Target: ethyl tert-butyl ether degradation protein EthD from Paraglaciecola.

Target sequence: MENVKLVVLYPQPLDKAQFERDYVLHLDMFQQALSIPKTDELPYTVTKFVAVGDEIPKYYQMFSMFFSSMNALQKTLTSKEMQTVASDAVRISSGGAPSILIGIDG

Starting binder: SEAERERVAKETLIQLLREVEEAFETQIRNFQRALAAGEPGAREKLRRIRALAREFREWAERPIRELREELRASQ

Structure prediction before any mutation:
Amino acid sequence: MENVKLVVLYPQPLDKAQFERDYVLHLDMFQQALSIPKTDELPYTVTKFVAVGDEIPKYYQMFSMFFSSMNALQKTLTSKEMQTVASDAVRISSGGAPSILIGIDG
Amino acid sequence: SEAERERVAKETLIQLLREVEEAFETQIRNFQRALAAGEPGAREKLRRIRALAREFREWAERPIRELREELRASQ
Repeated sequence: MENVKLVVLYPQPLDKAQFERDYVLHLDMFQQALSIPKTDELPYTVTKFVAVGDEIPKYYQMFSMFFSSMNALQKTLTSKEMQTVASDAVRISSGGAPSILIGIDG
Repeated sequence: SEAERERVAKETLIQLLREVEEAFETQIRNFQRALAAGEPGAREKLRRIRALAREFREWAERPIRELREELRASQ
């Protein structure tokens, strides 16, 4: 089974403070939907992008989740709770729809 | 309303599944470019990503169909 990463890129929000408040609740919703234990070893990371120099980065935030197999990815995407999580991700991304990327090990 | 929120959530999940399909296609194009550029390992990576993309697309047909049926039944 191939390992895959699901990556979600959020464009710069219209209001960063509002996005941060929304994302706290969004991430909690995601963790509950997938029954992810609140431990030190999470299957995902969240990265904020910073400016290098005076250019504003195209993306504000990256969510990256590791899946040990395609089956694991498929199960996550079809869970009932993911319907709500997906809708919430679009709602909170005030700078435009999030971009979805798929990665495999290099 | 709750019914409207549920409809939007189902439509959004369908769109998410379609976007994952497109993400696989984008990776196929990326590895095609890497292969053309002579990058080591690009041929094997392209074979792997094509197999995964096909597997996902074939699998996604059923959940998309079922969500659409649920949307029709809720109208």

All structures and changes in binding described here come from computation, not measurement.

## Variant 1

Problem: What happens when the binder's first helix takes the swaps Glu19 to Asn, Ala23 to Met and Phe24 to Leu?

Solution: The variant is predicted to impair binding greatly relative to the starting design, our first baseline. The original residues lie along target strand residues Ile100 to Ile102, with Phe24 also reaching target Met70. Met23 may crowd the strand, but the variant has no reliable pose to confirm this.

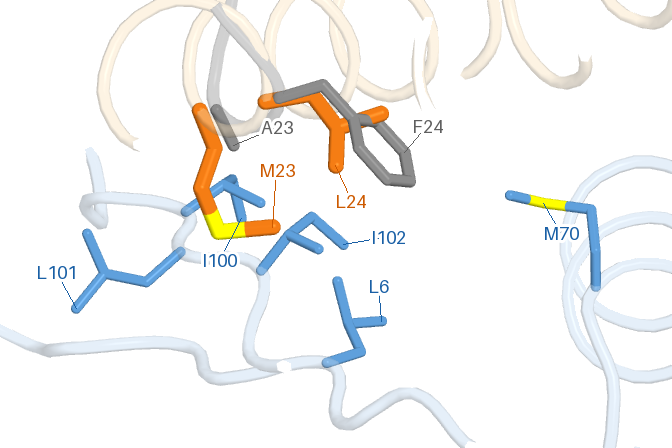
Ala23 to Met and Phe24 to Leu, overlaid on the baseline pose near target Met70, Leu101 and Ile102, with old side chains gray, new ones orange and target residues blue. These views use one predicted model apiece and draw its polar contacts as dashes; the discussion ignores those that don't recur across predictions.

## Variant 2

Problem: How does the binder fare with Glu19 to Met, Ile49 to Phe and Glu55 to Arg?

Solution: These swaps are predicted to impair binding severely. The old side chains rest on target Ile100, Ile104 and Met70, respectively. The new ones cannot be placed with confidence, so the cause stays open.

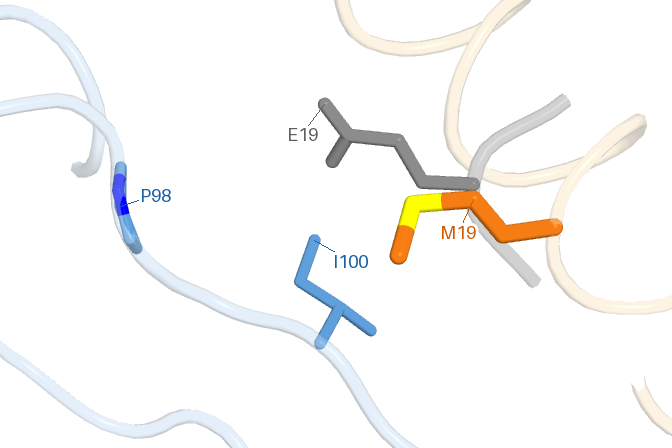
Glu19 to Met beside target Pro98 and Ile100.

## Variant 3

Problem: What follows from Leu13 to Ile, Leu17 to Phe and Glu55 to Leu?

Solution: Again, the set is predicted to impair binding greatly. In the baseline, Leu13 meets target Gln83 and Leu17 meets target Leu77. Both positions stay hydrophobic, so shape may matter, though no dependable pose emerges.

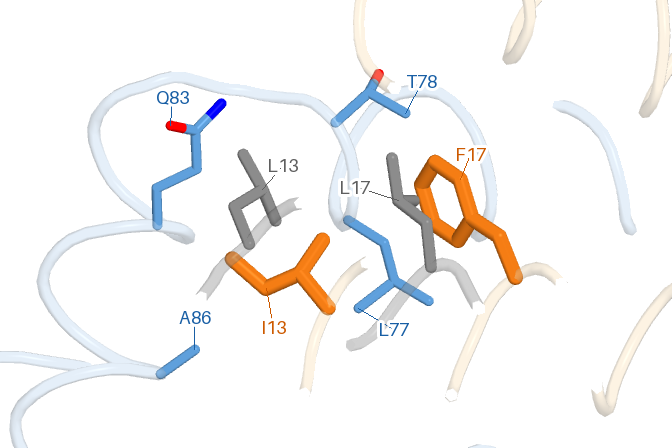
Leu13 to Ile and Leu17 to Phe near target Leu77 and Gln83.

## Variant 4

Problem: What is the effect of Lys10 to Glu, Phe24 to Pro and Arg48 to Ile?

Solution: The trio is predicted to impair binding sharply, and its placement is uncertain. Arg48 forms a salt bridge with target Glu2 and a hydrogen bond to the backbone of target Asp105; an isoleucine side chain can make neither. Proline may also disrupt the first helix.

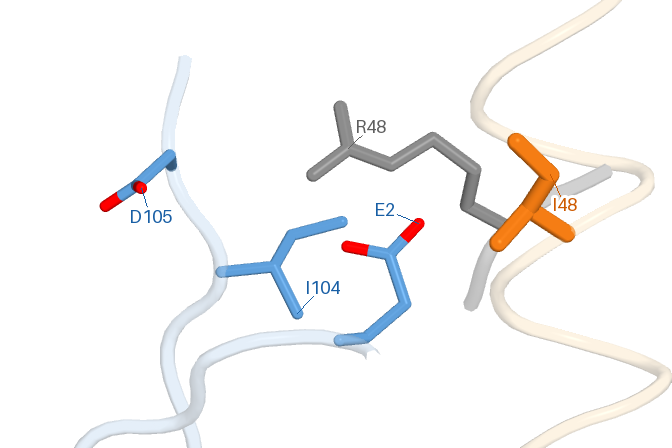
Arg48 to Ile, overlaid on the baseline pose near target Glu2, Ile104 and Asp105.

## Variant 5

Problem: What do Leu13 to His and Val20 to Ile do together?

Solution: The pair is predicted to improve binding and becomes the baseline. His13 keeps leucine's contact with target Gln83 and adds hydrogen bonds to it and to the backbone of target Leu77. Ile20, one carbon larger than valine, still touches target Ile102 and now reaches Leu6 and Leu77. Either the polar bonds or the fuller hydrophobic packing could explain the gain.

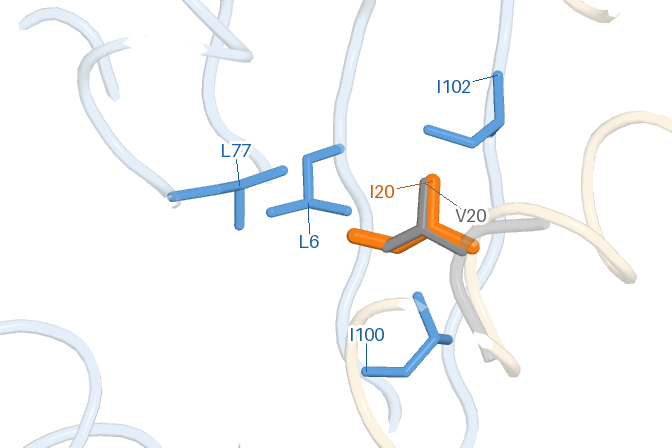
Val20 to Ile among target Leu6, Leu77 and Ile102.

## Variant 6

Problem: How do His13 to Tyr and Phe56 to Pro compare with this baseline?

Solution: They are predicted to impair binding. Tyr13 keeps the backbone hydrogen bond but loses the one to target Gln83. In the second helix, Phe56 covers target Met70, Leu73 and Leu77, whereas proline meets only Gln74. The binder shifts, plausibly because that hydrophobic support is gone.

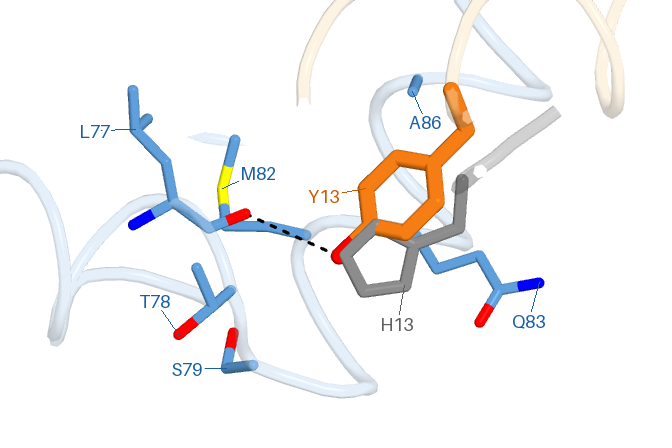
His13 to Tyr near target Leu77 and Gln83.

## Variant 7

Problem: What comes of Ala9 to Leu, Leu17 to Thr and Phe24 to Trp?

Solution: This combination is predicted to impair binding heavily. Tryptophan may be too bulky where Phe24 fits against target Met70 and Ile102, but without a trustworthy pose that remains a guess.

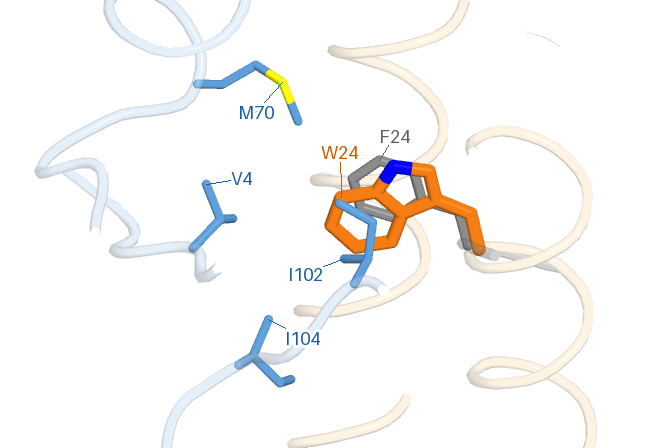
Phe24 to Trp, overlaid on the baseline pose near target Met70 and Ile102.

## Variant 8

Problem: What if the second helix takes Lys45 to Leu and Phe56 to His?

Solution: The two swaps are predicted to impair binding greatly. Lys45 rests on target Gly106, while leucine only grazes that loop. His56 retains target Met70 but loses Leu73 and Leu77, suggesting that a smaller, more polar ring suits this hydrophobic patch poorly.

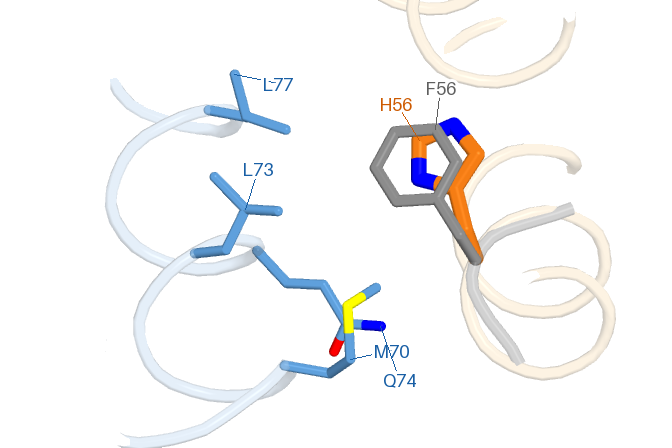
Phe56 to His beside target Met70, Leu73 and Leu77.

## Variant 9

Problem: What results from Thr12 to Ala, Leu17 to Ile and Gln32 to Glu?

Solution: These swaps are predicted to improve binding greatly, and all three enter the baseline. Ala12 keeps threonine's contacts with target Ala86 and Ser87, and binder Leu16 now reaches Ala86 too. Alanine favors helices and may allow a closer fit.

However, Ile17 loses steady contact with target Leu77, His13 loses its hydrogen bond to target Gln83, and position 32 has no lasting contact before or after. The contacts do not readily explain so large a gain.

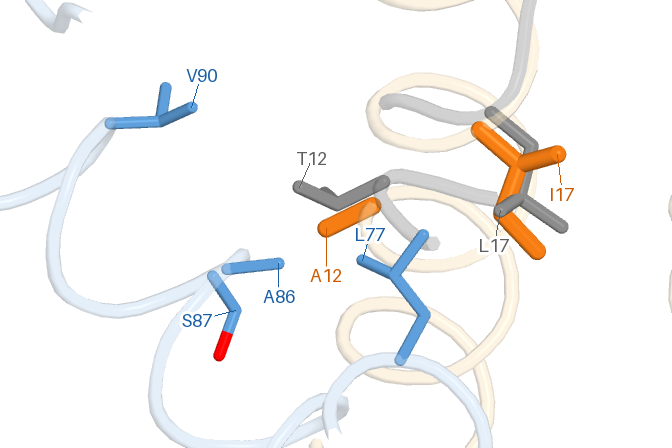
Thr12 to Ala and Leu17 to Ile near target Leu77, Ala86 and Ser87.

## Variant 10

Problem: How does the new baseline respond to Leu16 to Tyr, Phe24 to Trp and Trp59 to Arg?

Solution: The variant is predicted to impair binding severely and has no reliable pose. Leu16 and Trp59 both lie against target Leu77, a hydrophobic neighbor that may accept a hydroxyl or a charge poorly.

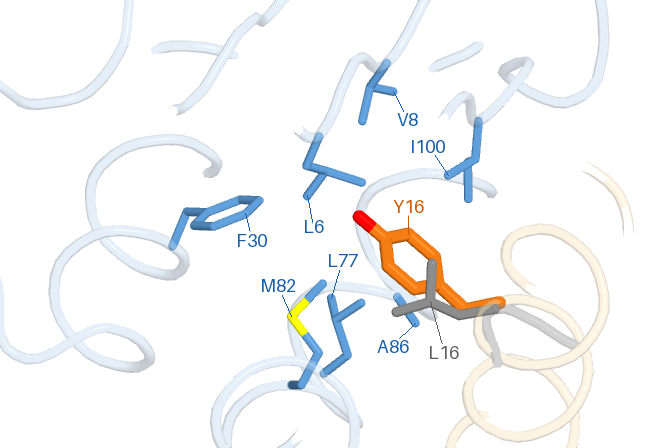
Leu16 to Tyr near target Leu6, Leu77 and Ala86.

## Variant 11

Problem: What happens with Val8 to Tyr and Arg48 to Trp?

Solution: Together they are predicted to impair binding greatly. Tyr8 leans on target Ser87, which valine only brushes. Trp48 meets target Met1 and Glu2, giving up arginine's contact with Ile104 and its bond to the Asp105 backbone. Binder Phe31 also leaves Ile104, so a looser hold on this loop is a likely cause.

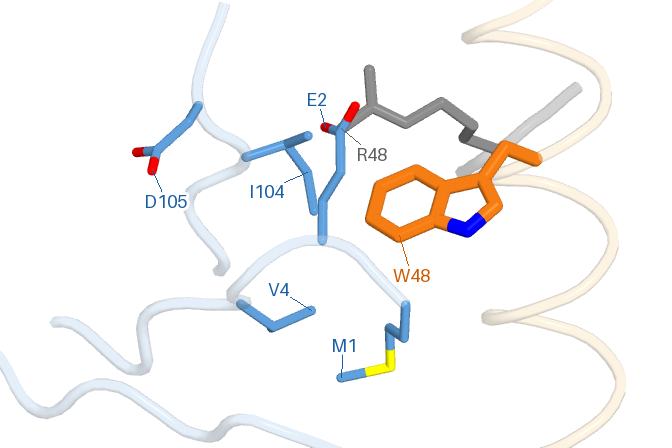
Arg48 to Trp near target Met1, Glu2, Ile104 and Asp105.

## Variant 12

Problem: What do Ala12 to Leu and Phe24 to Ala change?

Solution: They are predicted to impair binding by a wide margin. Leu12 trades target Ala86 for Val90, and binder Leu16 loses Ala86 as well. Ala24 loses target Met70 and scarcely reaches Ile102. One swap may push the helix away while the other leaves a cavity.

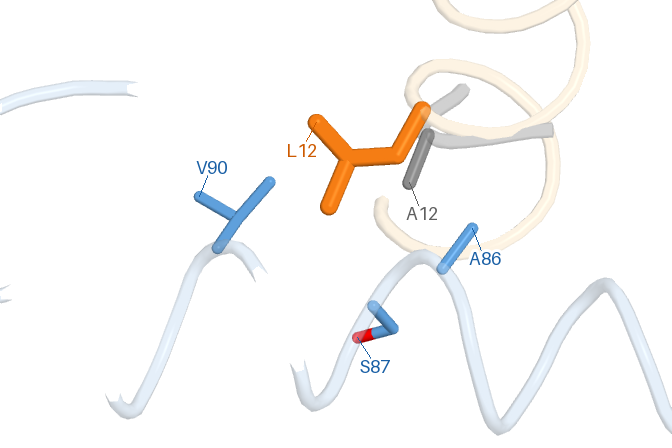
Ala12 to Leu beside target Ala86, Ser87 and Val90.

## Variant 13

Problem: How do Leu16 to Gly, Glu19 to Tyr and Ile20 to Met fare?

Solution: The set is predicted to impair binding greatly, with no convincing pose. Leu16 and Ile20 both press on target Leu77. Glycine removes one of those side chains and may loosen the helix.

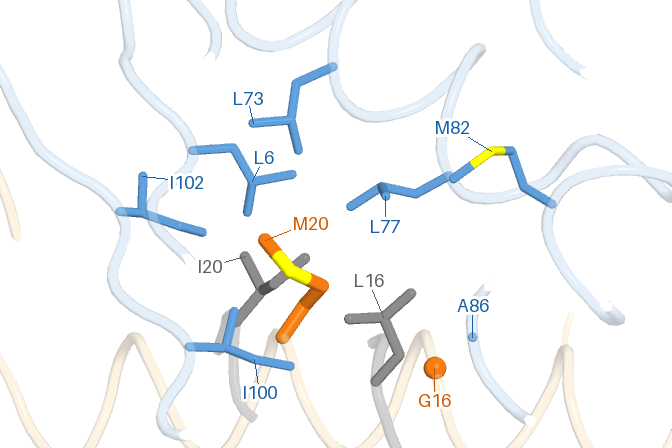
Ile20 to Met and Leu16 to Gly near target Leu6, Leu77, Ala86 and Ile102.

## Variant 14

Problem: What follows from Gln27 to Met, Arg48 to Glu and Leu52 to Phe?

Solution: These are predicted to impair binding sharply. Gln27 and Arg48 hydrogen-bond to the target backbone at Ile102 and Asp105, and neither replacement side chain can donate such a bond. Glu48 might also repel target Glu2, though the pose is unresolved.

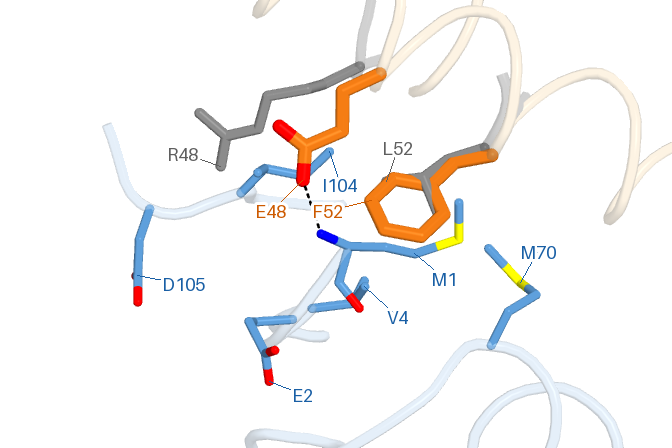
Leu52 to Phe and Arg48 to Glu near target Glu2, Val4, Met70 and Asp105.

## Variant 15

Problem: What is the effect of Ala9 to Leu, Arg48 to Ala and Glu55 to Tyr?

Solution: The trio is predicted to impair binding heavily, leaving no credible pose. Larger residues replace those touching target Gln83 and Met70, while Ala48 lacks arginine's hydrogen-bonding group. Any of these could contribute.

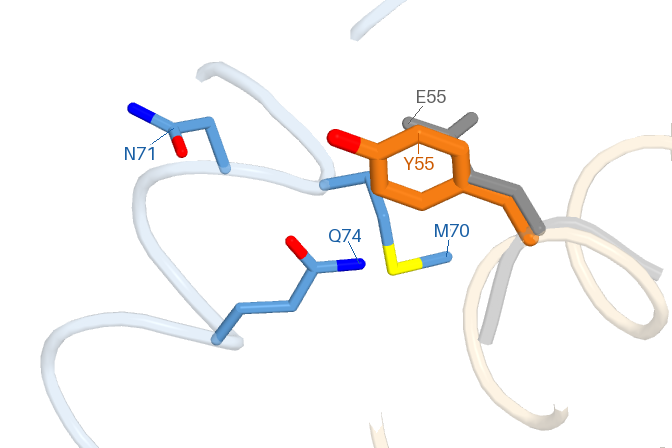
Glu55 to Tyr, overlaid on the baseline pose near target Met70 and Gln74.

## Variant 16

Problem: What comes of Phe31 to Tyr, Arg48 to Tyr and Trp59 to Tyr?

Solution: The three tyrosines are predicted to impair binding greatly. Position 31 loses target Ile104, and Tyr48 touches Ile104 but drops the bond to target Asp105. Tyr59 keeps target Gln74 and exchanges Leu77 for Lys75 and Thr78. The new contacts apparently do not repay the lost ones.

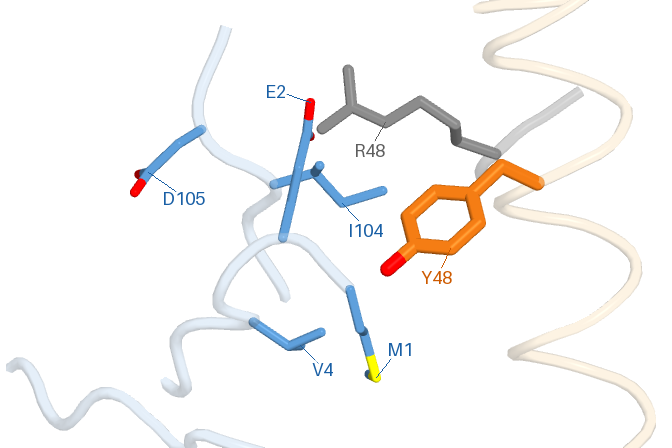
Arg48 to Tyr near target Met1, Ile104 and Asp105.

## Variant 17

Problem: What happens with His13 to Gln and Glu19 to Asp?

Solution: The pair is predicted to leave binding about the same, so the baseline stays. Gln13 preserves the bond to the target's Leu77 backbone and adds others to Gln83 and the Ser79 backbone. Asp19 sits more firmly on target Ile100, while binder Leu16 loses target Ala86. Extra hydrogen bonds need not bring a net gain.

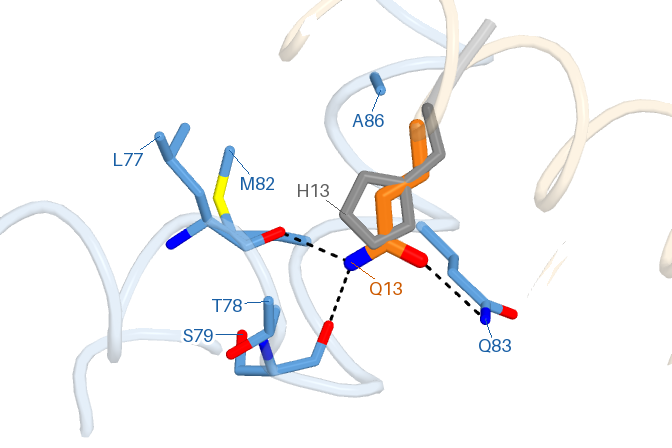
His13 to Gln near target Leu77, Ser79 and Gln83.

## Variant 18

Problem: How do Ala9 to Gly and Leu52 to Phe compare with the baseline?

Solution: They are predicted to impair binding severely. Gly9 only skims target Gln83, where alanine makes firm contact. Phe52 keeps target Met70 but trades Val4 for Glu2 and Ile104. A floppier helix or an ill-fitting ring could be responsible.

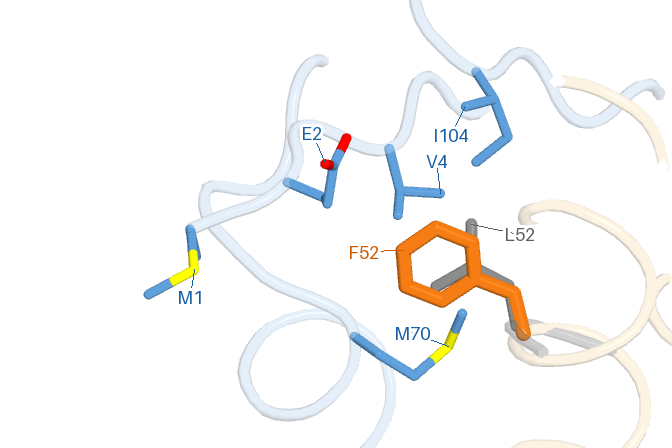
Leu52 to Phe among target Glu2, Val4, Met70 and Ile104.

## Variant 19

Problem: What results from Ala9 to Tyr, Ile20 to Val and Arg48 to Leu?

Solution: This variant is predicted to impair binding greatly. Tyr9 adds contact with target Ser87, but Val20 falls short of target Leu6. Leu48 touches only target Glu2, losing Ile104 and the Asp105 bond. These losses probably outweigh the addition.

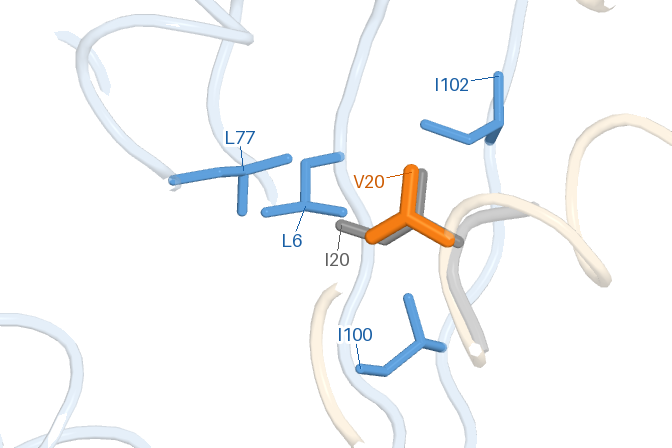
Ile20 to Val near target Leu6, Leu77 and Ile102.

## What the predictions favor

The best design is variant 9, predicted to bind far better than the start, with a confidently modelled interface. It carries Thr12 to Ala, Leu13 to His, Leu17 to Ile, Val20 to Ile and Gln32 to Glu.

Final binder: SEAERERVAKEAHIQLIREIEEAFETQIRNFERALAAGEPGAREKLRRIRALAREFREWAERPIRELREELRASQ

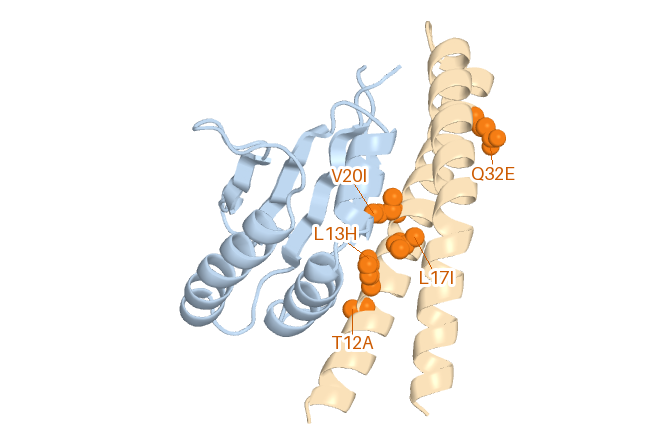
The final complex, with the target pale blue, the binder pale orange and side chains that differ from the start as orange spheres.

No swap appears alone, so preferences at single positions are inferences. The predictions favor a hydrophobic center, with binder Leu16, Ile20, Phe24, Leu52, Phe56 and Trp59 covering target Val4, Leu6, Met70, Leu73, Leu77 and Ile102. Binder Phe31 and Ile49 extend this cover to target Ile104.

Around that center, they favor side chains that donate hydrogen bonds to the target backbone: His or Gln at binder position 13 for Leu77, Gln27 for Ile102 and Arg48 for Asp105. Small alanines suit binder positions 9 and 12, facing the target helix from Gln83 to Ser87, and position 23, facing the strand.

They disfavor proline or glycine within the helices, bulky residues at those alanine sites and polar replacements in the center. Above all, they favor keeping binder Phe24 and Arg48, since every variant that replaces either is predicted to impair binding greatly.